# Minibinder mutations against actin-related protein 2/3 complex subunit 3

The target is metazoan actin-related protein 2/3 complex subunit 3.

Target sequence: MPFTTFSFNIFQAYHSNLMAPETRLVGNMALLPVKTQFKGPARGDDSDIIDEAIYYFKANVFFKNYEIKNEADRTLIYVTLYISECLKKLQKCSSRSQGEKEMYTLGITNFPIPGEPGFPLNAMYVKPANKQEEETMRAYLQQLRQETGLRLCDRVFDPQTDKPSKWWVCFVKKQFMNKSLSAPGQ

Starting minibinder: MSELERRIDRLEQIAMWLEILLVILRDANKKEPSPVIARAVRITDRIYRRVERRARELKDELARQ

Structure prediction before any mutation:
């Protein structure tokens, strides 16, 4: 029956459009350019993976199953999971100033990287091949975290009330791919 | 919650869903450009901006109380 094989296109997850043939990799993650003042291996001037992740977040966060199309999607997944960690902290903040302080602290927190115990998606990611790649991956993931936290404060805090918007906080209980960066063994 | 606060909540909720709908429509139009979808984007964006503006106006009114 053609009816039962018909695709539900409106339920399709949103994927990164930033993969290119020349894109550098760390493990099997794309090392995509990032507009940032934070030190790290990435630099860029244009709309980037963090803009993409924030733009898609409210549509993507509901997906329990996410098909990885390429290495840029692995970077998108990481930022998407980190946005959820940010929202967990920001929901408890009483001001933008407090939120910025919390995002600074969270950004420099030592989260597990692919290959380490506690990284939630080790089955889908490749660990760094050597110490140099490990250091590059750690620096890149920290750069992503620091910049994501900074940009989220602009989005999440209502400029009229200086409080976190309930229209971001309402997604705190949603768990993209049923995974979390902060939970052991997830 | 006051009547004004409830009205603000409804408008902000609508704005959030319109924002999500814009993501869906813009992505669909980027992948396969369509004059019908492009028009839907323009209409949805116009409604979004009006709803967002109205919510902001009511929040300003609330702050004066």
């Amino acid at each position: 029956m053609p009816f039962t094989t018909f695709s539900f296109n409106i339920f399709q997850a949103y994927h990164s459009n930033l993969m290119a043939p020349e894109t550098r990799l760390v493990g099997n993650m794309a090392l995509l350019p990032v507009k940032t003042q934070f030190k790290g291996p990435a630099r860029g001037d244009d709309s980037d993976i963090i803009d993409e992740a924030i733009y898609y977040f409210k549509a993507n966060v509901f997906f329990k199953n996410y098909e990885i199309k390429n290495e840029a999607d692995r970077t998108l997944i990481y930022v998407t999971l980190y946005i959820s960690e940010c929202l967990k902290k920001l929901q408890k903040c009483s001001s933008r100033s407090q939120g910025e302080k919390e995002m600074y602290t969270l950004g420099i927190t030592n989260f597990p990287i692919p290959g380490e115990p506690g990284f939630p998606l080790n089955a889908m990611y490749v660990k760094p091949a050597n110490k140099q790649e490990e250091e590059t991956m750690r620096a890149y993931l920290q750069q992503l975290r620091q910049e994501t936290g900074l940009r989220l404060c602009d989005r999440v805090f209502d400029p009229q009330t200086d409080k976190p918007s309930k229209w971001w906080v309402c997604f705190v209980k949603k768990q993209f791919m049923n995974k979390s960066l902060s939970a052991p063994g997830q | 919650m006051s009547e004004l606060e409830r009205r603000i909540d409804r408008l902000e909720q609508i704005a959030m869903w319109l924002e999500i709908l814009l993501v869906i429509l813009r992505d669909a139009n980027k992948k396969e450009p369509s004059p019908v979808i492009a028009r839907a984007v323009r209409i949805t964006d116009r409604i979004y901006r009006r709803v967002e503006r109205r919510a902001r106006e009511l929040k300003d009114e609330l702050a004066r109380q």

All structures and outcomes described here are computed predictions of the binding interface, not measurements.

## Trial 1: p.Asp60Leu

The mutation p.Asp60Leu comes out behind the starting design in the prediction. Asp60, on the binder's second helix, hydrogen-bonds to the target's loop residue Gln160. Leucine cannot do so, and its greasy bulk may suit this polar spot poorly. The variant has no reliable placement, and the starting design remains the template for further mutations.

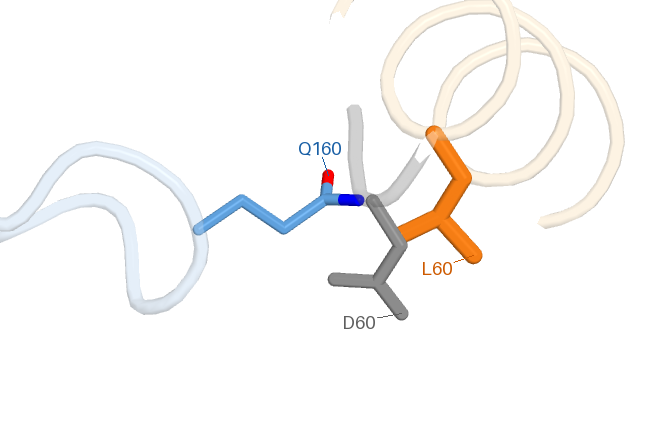
Position 60 in p.Asp60Leu, with the old side chain gray, the new one orange and target Gln160 blue. In every panel, a dashed line is a polar contact in that particular model; the text goes by what most predictions agree on, which may be fewer bonds.

## Trial 2: p.Val23Phe

With p.Val23Phe, predicted affinity falls sharply. Val23, on the binder's first helix, nestles against target Tyr55 and Tyr56. The variant cannot be docked with confidence, suggesting that a phenyl ring needs more room than these tyrosines leave.

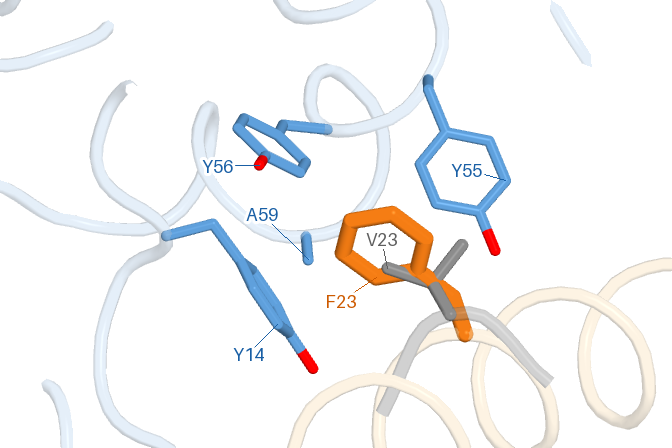
The p.Val23Phe site beside target Tyr14, Tyr55, Tyr56 and Ala59.

## Trial 3: p.Asp9Arg and p.Arg56Gln

Together, p.Asp9Arg and p.Arg56Gln give a large predicted loss. On the first helix, Asp9 forms a salt bridge with target Lys166; on the second, Arg56 rests against target Gln160, with a backbone hydrogen bond. No dependable complex emerges. Placing arginine opposite lysine is a plausible cause, though either mutation could contribute.

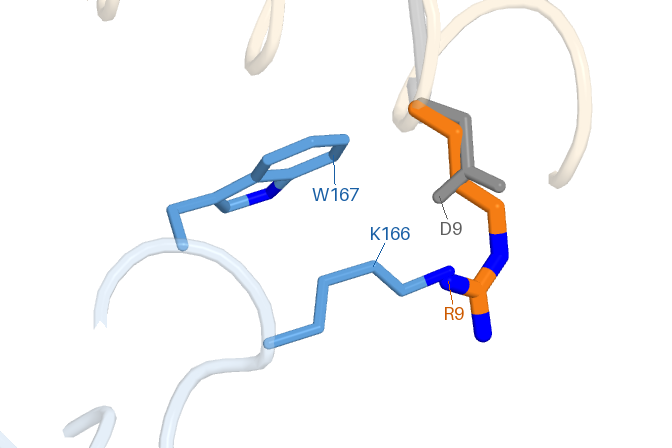
The p.Asp9Arg variant overlaid on the template's pose, near target Lys166 and Trp167.

## Trial 4: p.Arg26Glu and p.Asp60Ala

The pair p.Arg26Glu and p.Asp60Ala comes out far ahead in the prediction. Arg26, on the first helix, only grazes target Tyr55, whereas glutamate hydrogen-bonds to it; a carboxylate is a good partner for a tyrosine hydroxyl. Ala60 gives up the hydrogen bond to target Gln160 and merely brushes it, so that bond appears dispensable here. The credit cannot be divided, and both mutations enter the template.

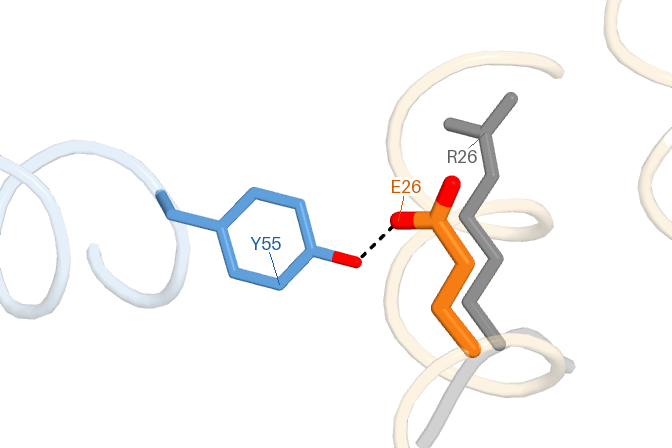
The p.Arg26Glu site with target Tyr55.

## Trial 5: p.Asp27Gln and p.Lys59Glu

Combining p.Asp27Gln with p.Lys59Glu is computed to be strongly unfavorable. Binder Asp27 lies against target Tyr14, while Lys59, on the second helix, forms a salt bridge with target Asp158 and touches Gln160. The variant's position is uncertain. Charge reversal at 59 could turn attraction into repulsion, but its effect is not isolated.

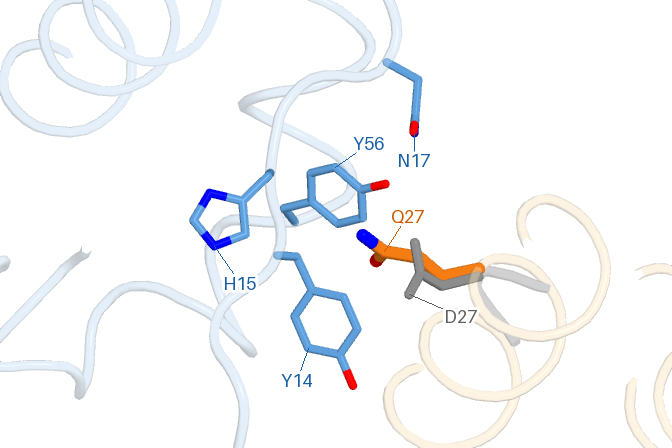
The p.Asp27Gln variant superposed on the template's pose, with target Tyr14, His15, Asn17 and Tyr56.

## Trial 6: p.Asp9Glu

The mutation p.Asp9Glu is predicted to be highly deleterious. In the template, Asp9 pairs with target Lys166 and also leans on Trp167. Glutamate preserves the charge, yet no trustworthy binding mode results. By inference, the short reach of aspartate matters as well as its charge.

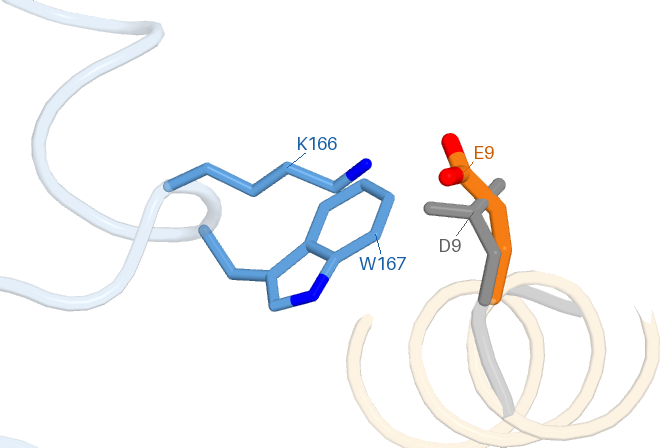
The p.Asp9Glu variant laid over the template's pose, beside target Lys166 and Trp167.

## Trial 7: p.Arg56His

Predicted affinity drops steeply with p.Arg56His, and the complex is no longer well defined. Arg56's hydrogen bond to target Gln160 involves the backbone, so it need not depend on arginine. The ring may fit awkwardly, but the contacts do not establish a cause.

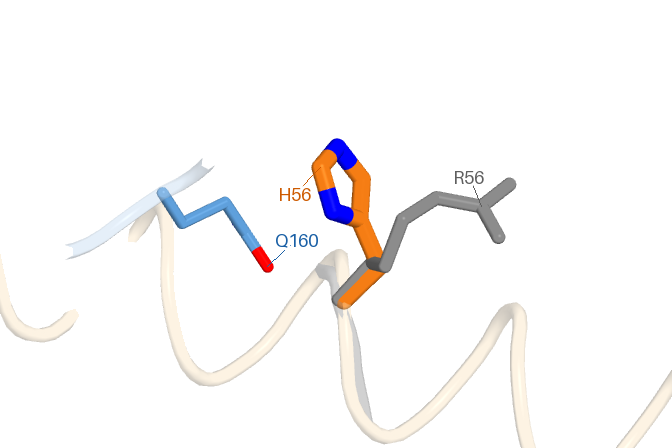
The p.Arg56His variant set on the template's pose, next to target Gln160.

## Trial 8: p.Leu22Ala and p.Ile24Val

A large predicted loss follows p.Leu22Ala with p.Ile24Val. In the template's first helix, Leu22 only skims target Tyr55, and Ile24 only skims Tyr14. Such faint contacts do not explain why the smaller side chains leave the binder without a convincing placement.

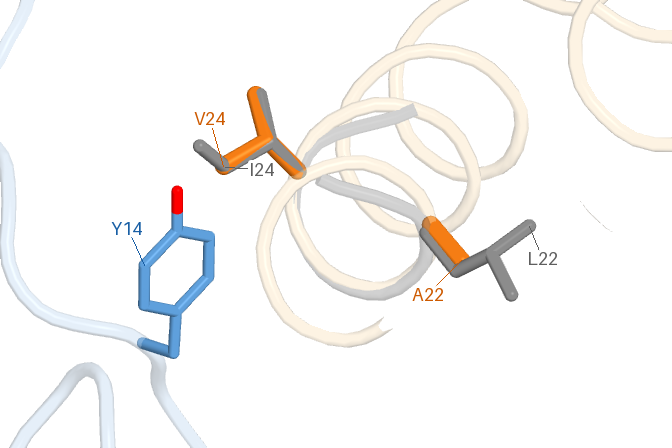
The p.Ile24Val and p.Leu22Ala variant overlaid on the template's pose, with target Tyr14.

## Trial 9: p.Lys30Leu

The p.Lys30Leu variant comes out far behind in the prediction. Lys30, at the end of the first helix, lies against the target's loop residue Asn17. Leucine's contacts cannot be reliably assigned; a flexible, charged side chain may suit this polar neighbor better.

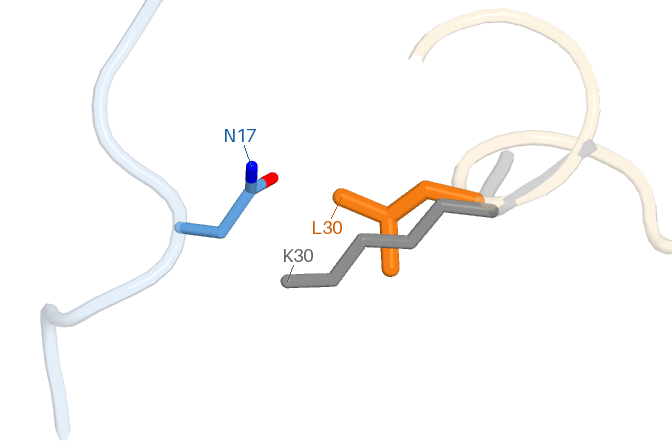
The p.Lys30Leu variant superposed on the template's pose, near target Asn17.

## Trial 10: p.Ile20Glu

The mutation p.Ile20Glu is computed to be very unfavorable. Ile20, midway along the first helix, presses against target Lys58. Glutamate might in principle pair with that lysine, but no credible complex forms in the model. Isoleucine probably serves by covering the lysine's hydrocarbon stem.

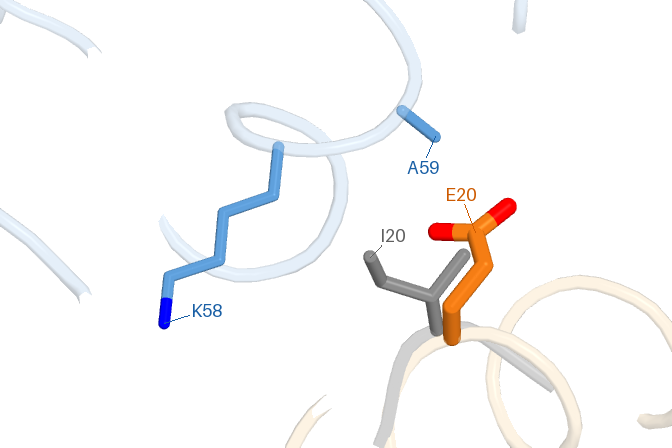
The p.Ile20Glu variant placed on the template's pose, with target Lys58 and Ala59.

## Trial 11: p.Asp9Gln and p.Glu26Pro

With p.Asp9Gln and p.Glu26Pro, predicted affinity falls markedly and the binder's orientation becomes uncertain. Gln9 lacks the charge for the salt bridge to target Lys166. Pro26 cannot supply glutamate's hydrogen bond to target Tyr55 and may distort the helix. Either change could be responsible.

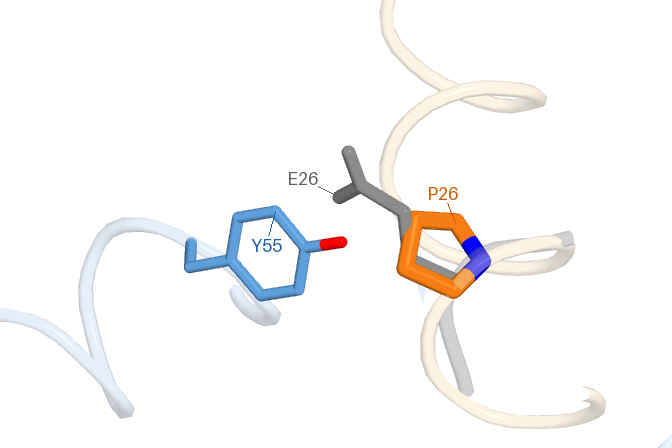
The p.Glu26Pro variant laid over the template's pose, beside target Tyr55.

## Trial 12: p.Met16Glu

Introducing p.Met16Glu brings a heavy predicted loss, with no dependable docking. Met16, on the first helix, lies across target Trp167 and Phe171. These rings suit a pliable nonpolar side chain, and burying a carboxylate against them is probably costly.

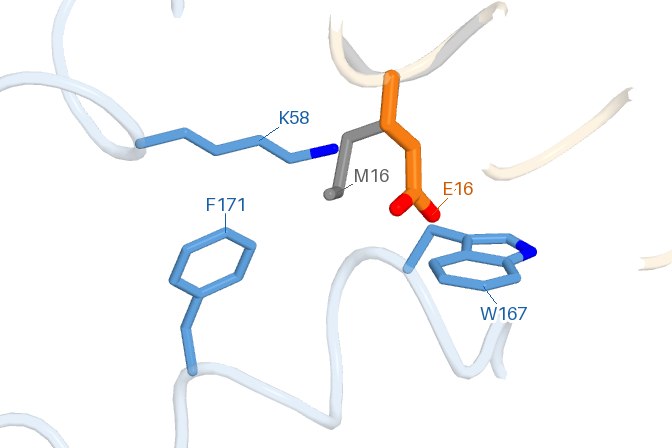
The p.Met16Glu variant overlaid on the template's pose, with target Lys58, Trp167 and Phe171.

## Trial 13: p.Glu12Arg and p.Asp27Glu

The combination of p.Glu12Arg and p.Asp27Glu is predicted to be severely deleterious. Binder Glu12 sits near the like charge of target Asp158, but also hydrogen-bonds to Trp167 and rests against it. Arginine would remove the repulsion, perhaps at the cost of that bond, while Glu27 lengthens the side chain facing target Tyr14. With the complex unresolved, neither effect can be singled out.

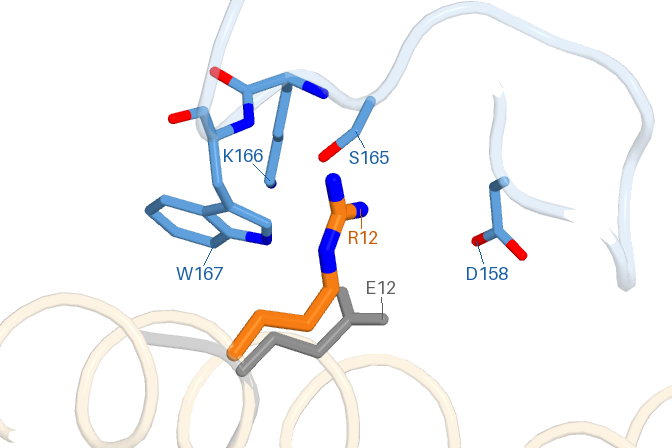
The p.Glu12Arg variant set on the template's pose, among target Asp158, Ser165, Lys166 and Trp167.

## Trial 14: p.Arg56Ile

The mutation p.Arg56Ile is predicted to be about neutral. Isoleucine retains both the backbone hydrogen bond and the close contact with target Gln160. Arginine's charge thus seems unnecessary, although the histidine variant indicates that not every side chain will do. The template keeps Arg56.

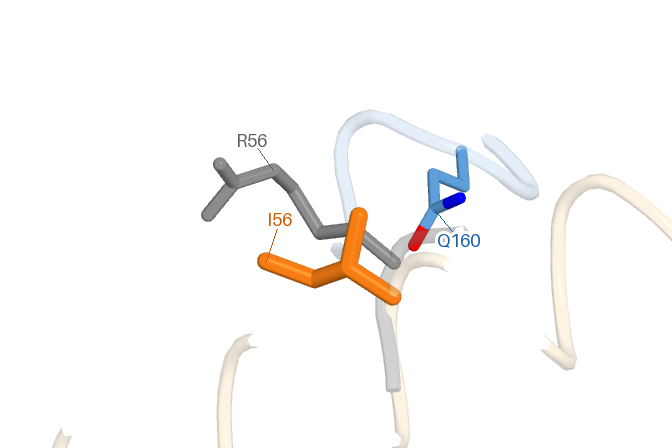
The p.Arg56Ile site with target Gln160.

## Trial 15: p.Asp9Trp and p.Lys59Asp

Pairing p.Asp9Trp with p.Lys59Asp puts the design far behind in the prediction. Trp9 cannot form the salt bridge to target Lys166, and Asp59 would face target Asp158 with a like charge. The binder has no secure placement, plausibly because both ion pairs are removed at once.

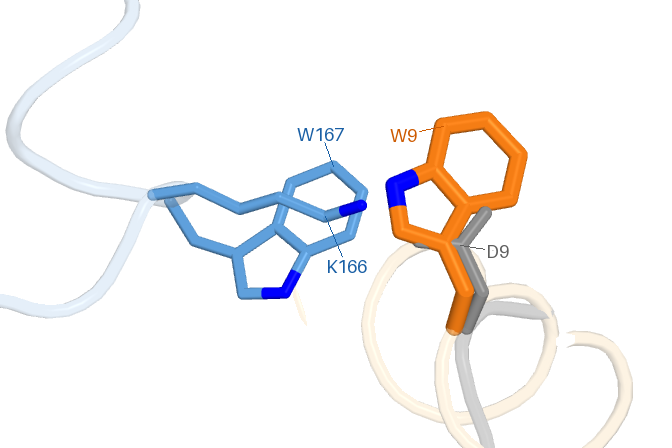
The p.Asp9Trp variant superposed on the template's pose, near target Lys166 and Trp167.

## Trial 16: p.Gln13Met

Predicted affinity rises with p.Gln13Met. Both the old and the new side chain lie against target Trp167 from the first helix. Methionine replaces a polar amide with a nonpolar thioether of similar length, which likely complements the indole ring better. Met13 joins the template.

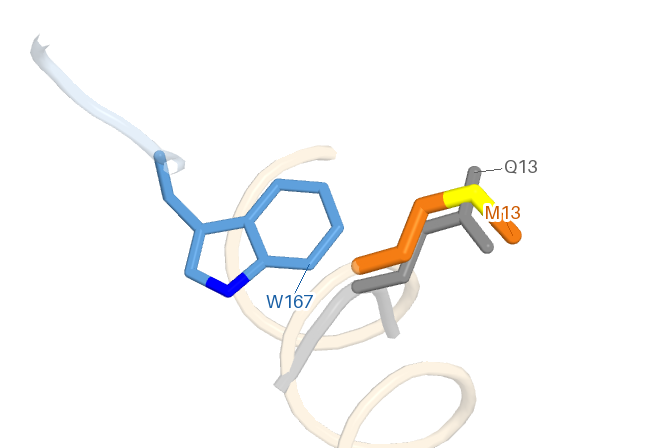
The p.Gln13Met site with target Trp167.

## Trial 17: p.Leu22Val and p.Val23Ile

Together, p.Leu22Val and p.Val23Ile are computed to be strongly unfavorable, and the binding mode is uncertain. Leu22 has only a glancing contact with target Tyr55, while Val23 fits against Tyr55 and Tyr56. Crowding at 23 would agree with the phenylalanine variant, but valine's weaker helix preference at 22 may also matter.

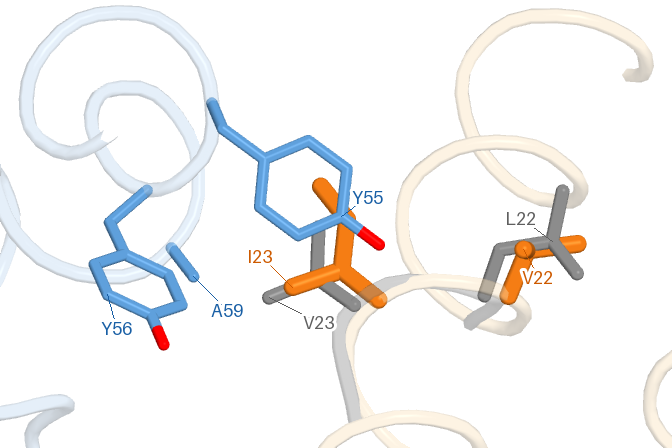
The p.Val23Ile and p.Leu22Val variant with target Tyr55, Tyr56 and Ala59.

## Trial 18: p.Ile24Ala

The mutation p.Ile24Ala yields a predicted gain. In the current template, Ile24 contacts the target's loop residues Phe8 and Ile10, and alanine keeps both. New contacts appear elsewhere: binder Met16 reaches target Lys58, Leu21 meets Ile10, and Val23 meets Tyr14. The small, helix-favoring residue may let the surfaces settle closer; the earlier Val24 came with a second mutation and does not test this cleanly. Ala24 is carried forward.

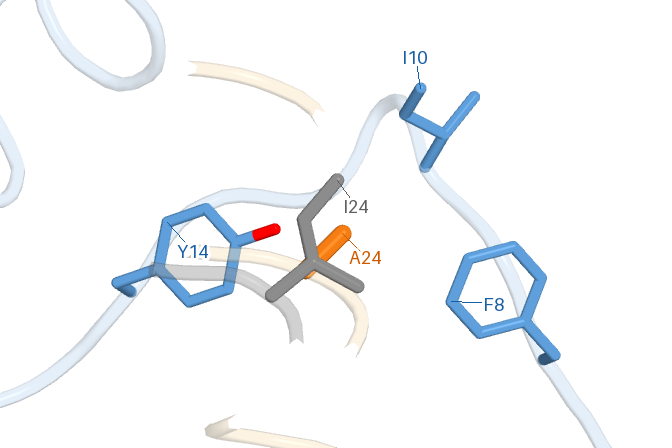
The p.Ile24Ala site with target Phe8, Ile10 and Tyr14.

## The resulting design

The best design carries p.Gln13Met, p.Ile24Ala, p.Arg26Glu and p.Asp60Ala. It comes out far ahead of the start in the prediction, with a confidently modelled interface.

Final sequence: MSELERRIDRLEMIAMWLEILLVALEDANKKEPSPVIARAVRITDRIYRRVERRARELKAELARQ

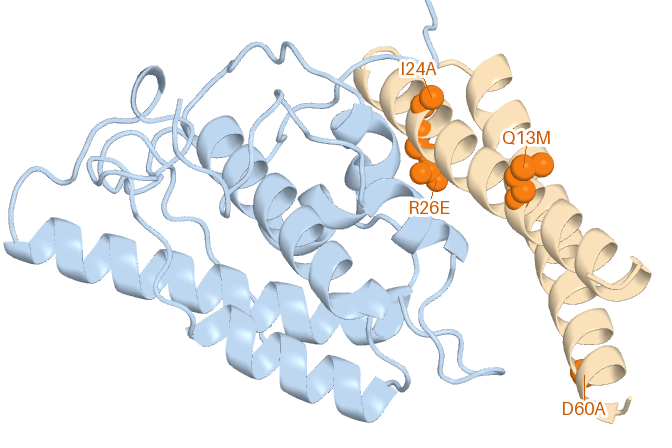
The whole final complex, with the target pale blue, the binder pale orange and side chains that differ from the start as orange spheres.

## What the target wants from a binder

The predictions favor a first helix that presents nonpolar side chains to the target's aromatic surfaces. Binder Met13 and Met16 cover target Trp167, with Met16 also reaching Phe171 and joining Ile20 against Lys58. A compact Val23 fits among target Tyr14, Tyr55 and Tyr56. Binder Ala24, Leu21, Leu25 and Ile37 meet the target loop bearing Phe6, Phe8 and Ile10.

Around this core, the favored design has a short acid, Asp9, for target Lys166, and hydrogen-bond partners Glu12 and Glu26 for target Trp167 and Tyr55. Binder Lys59 pairs with target Asp158, and Asp27 rests on Tyr14. The evidence for 12, 26, 27 and 59 comes only from paired mutations. Near target Gln160, position 56 accepts arginine or isoleucine, and the favored design has alanine at 60.

The predictions argue against acids at 16 or 20, a bulky ring at 23, histidine at 56, leucine at 30 or 60, and even a slightly longer acid at 9.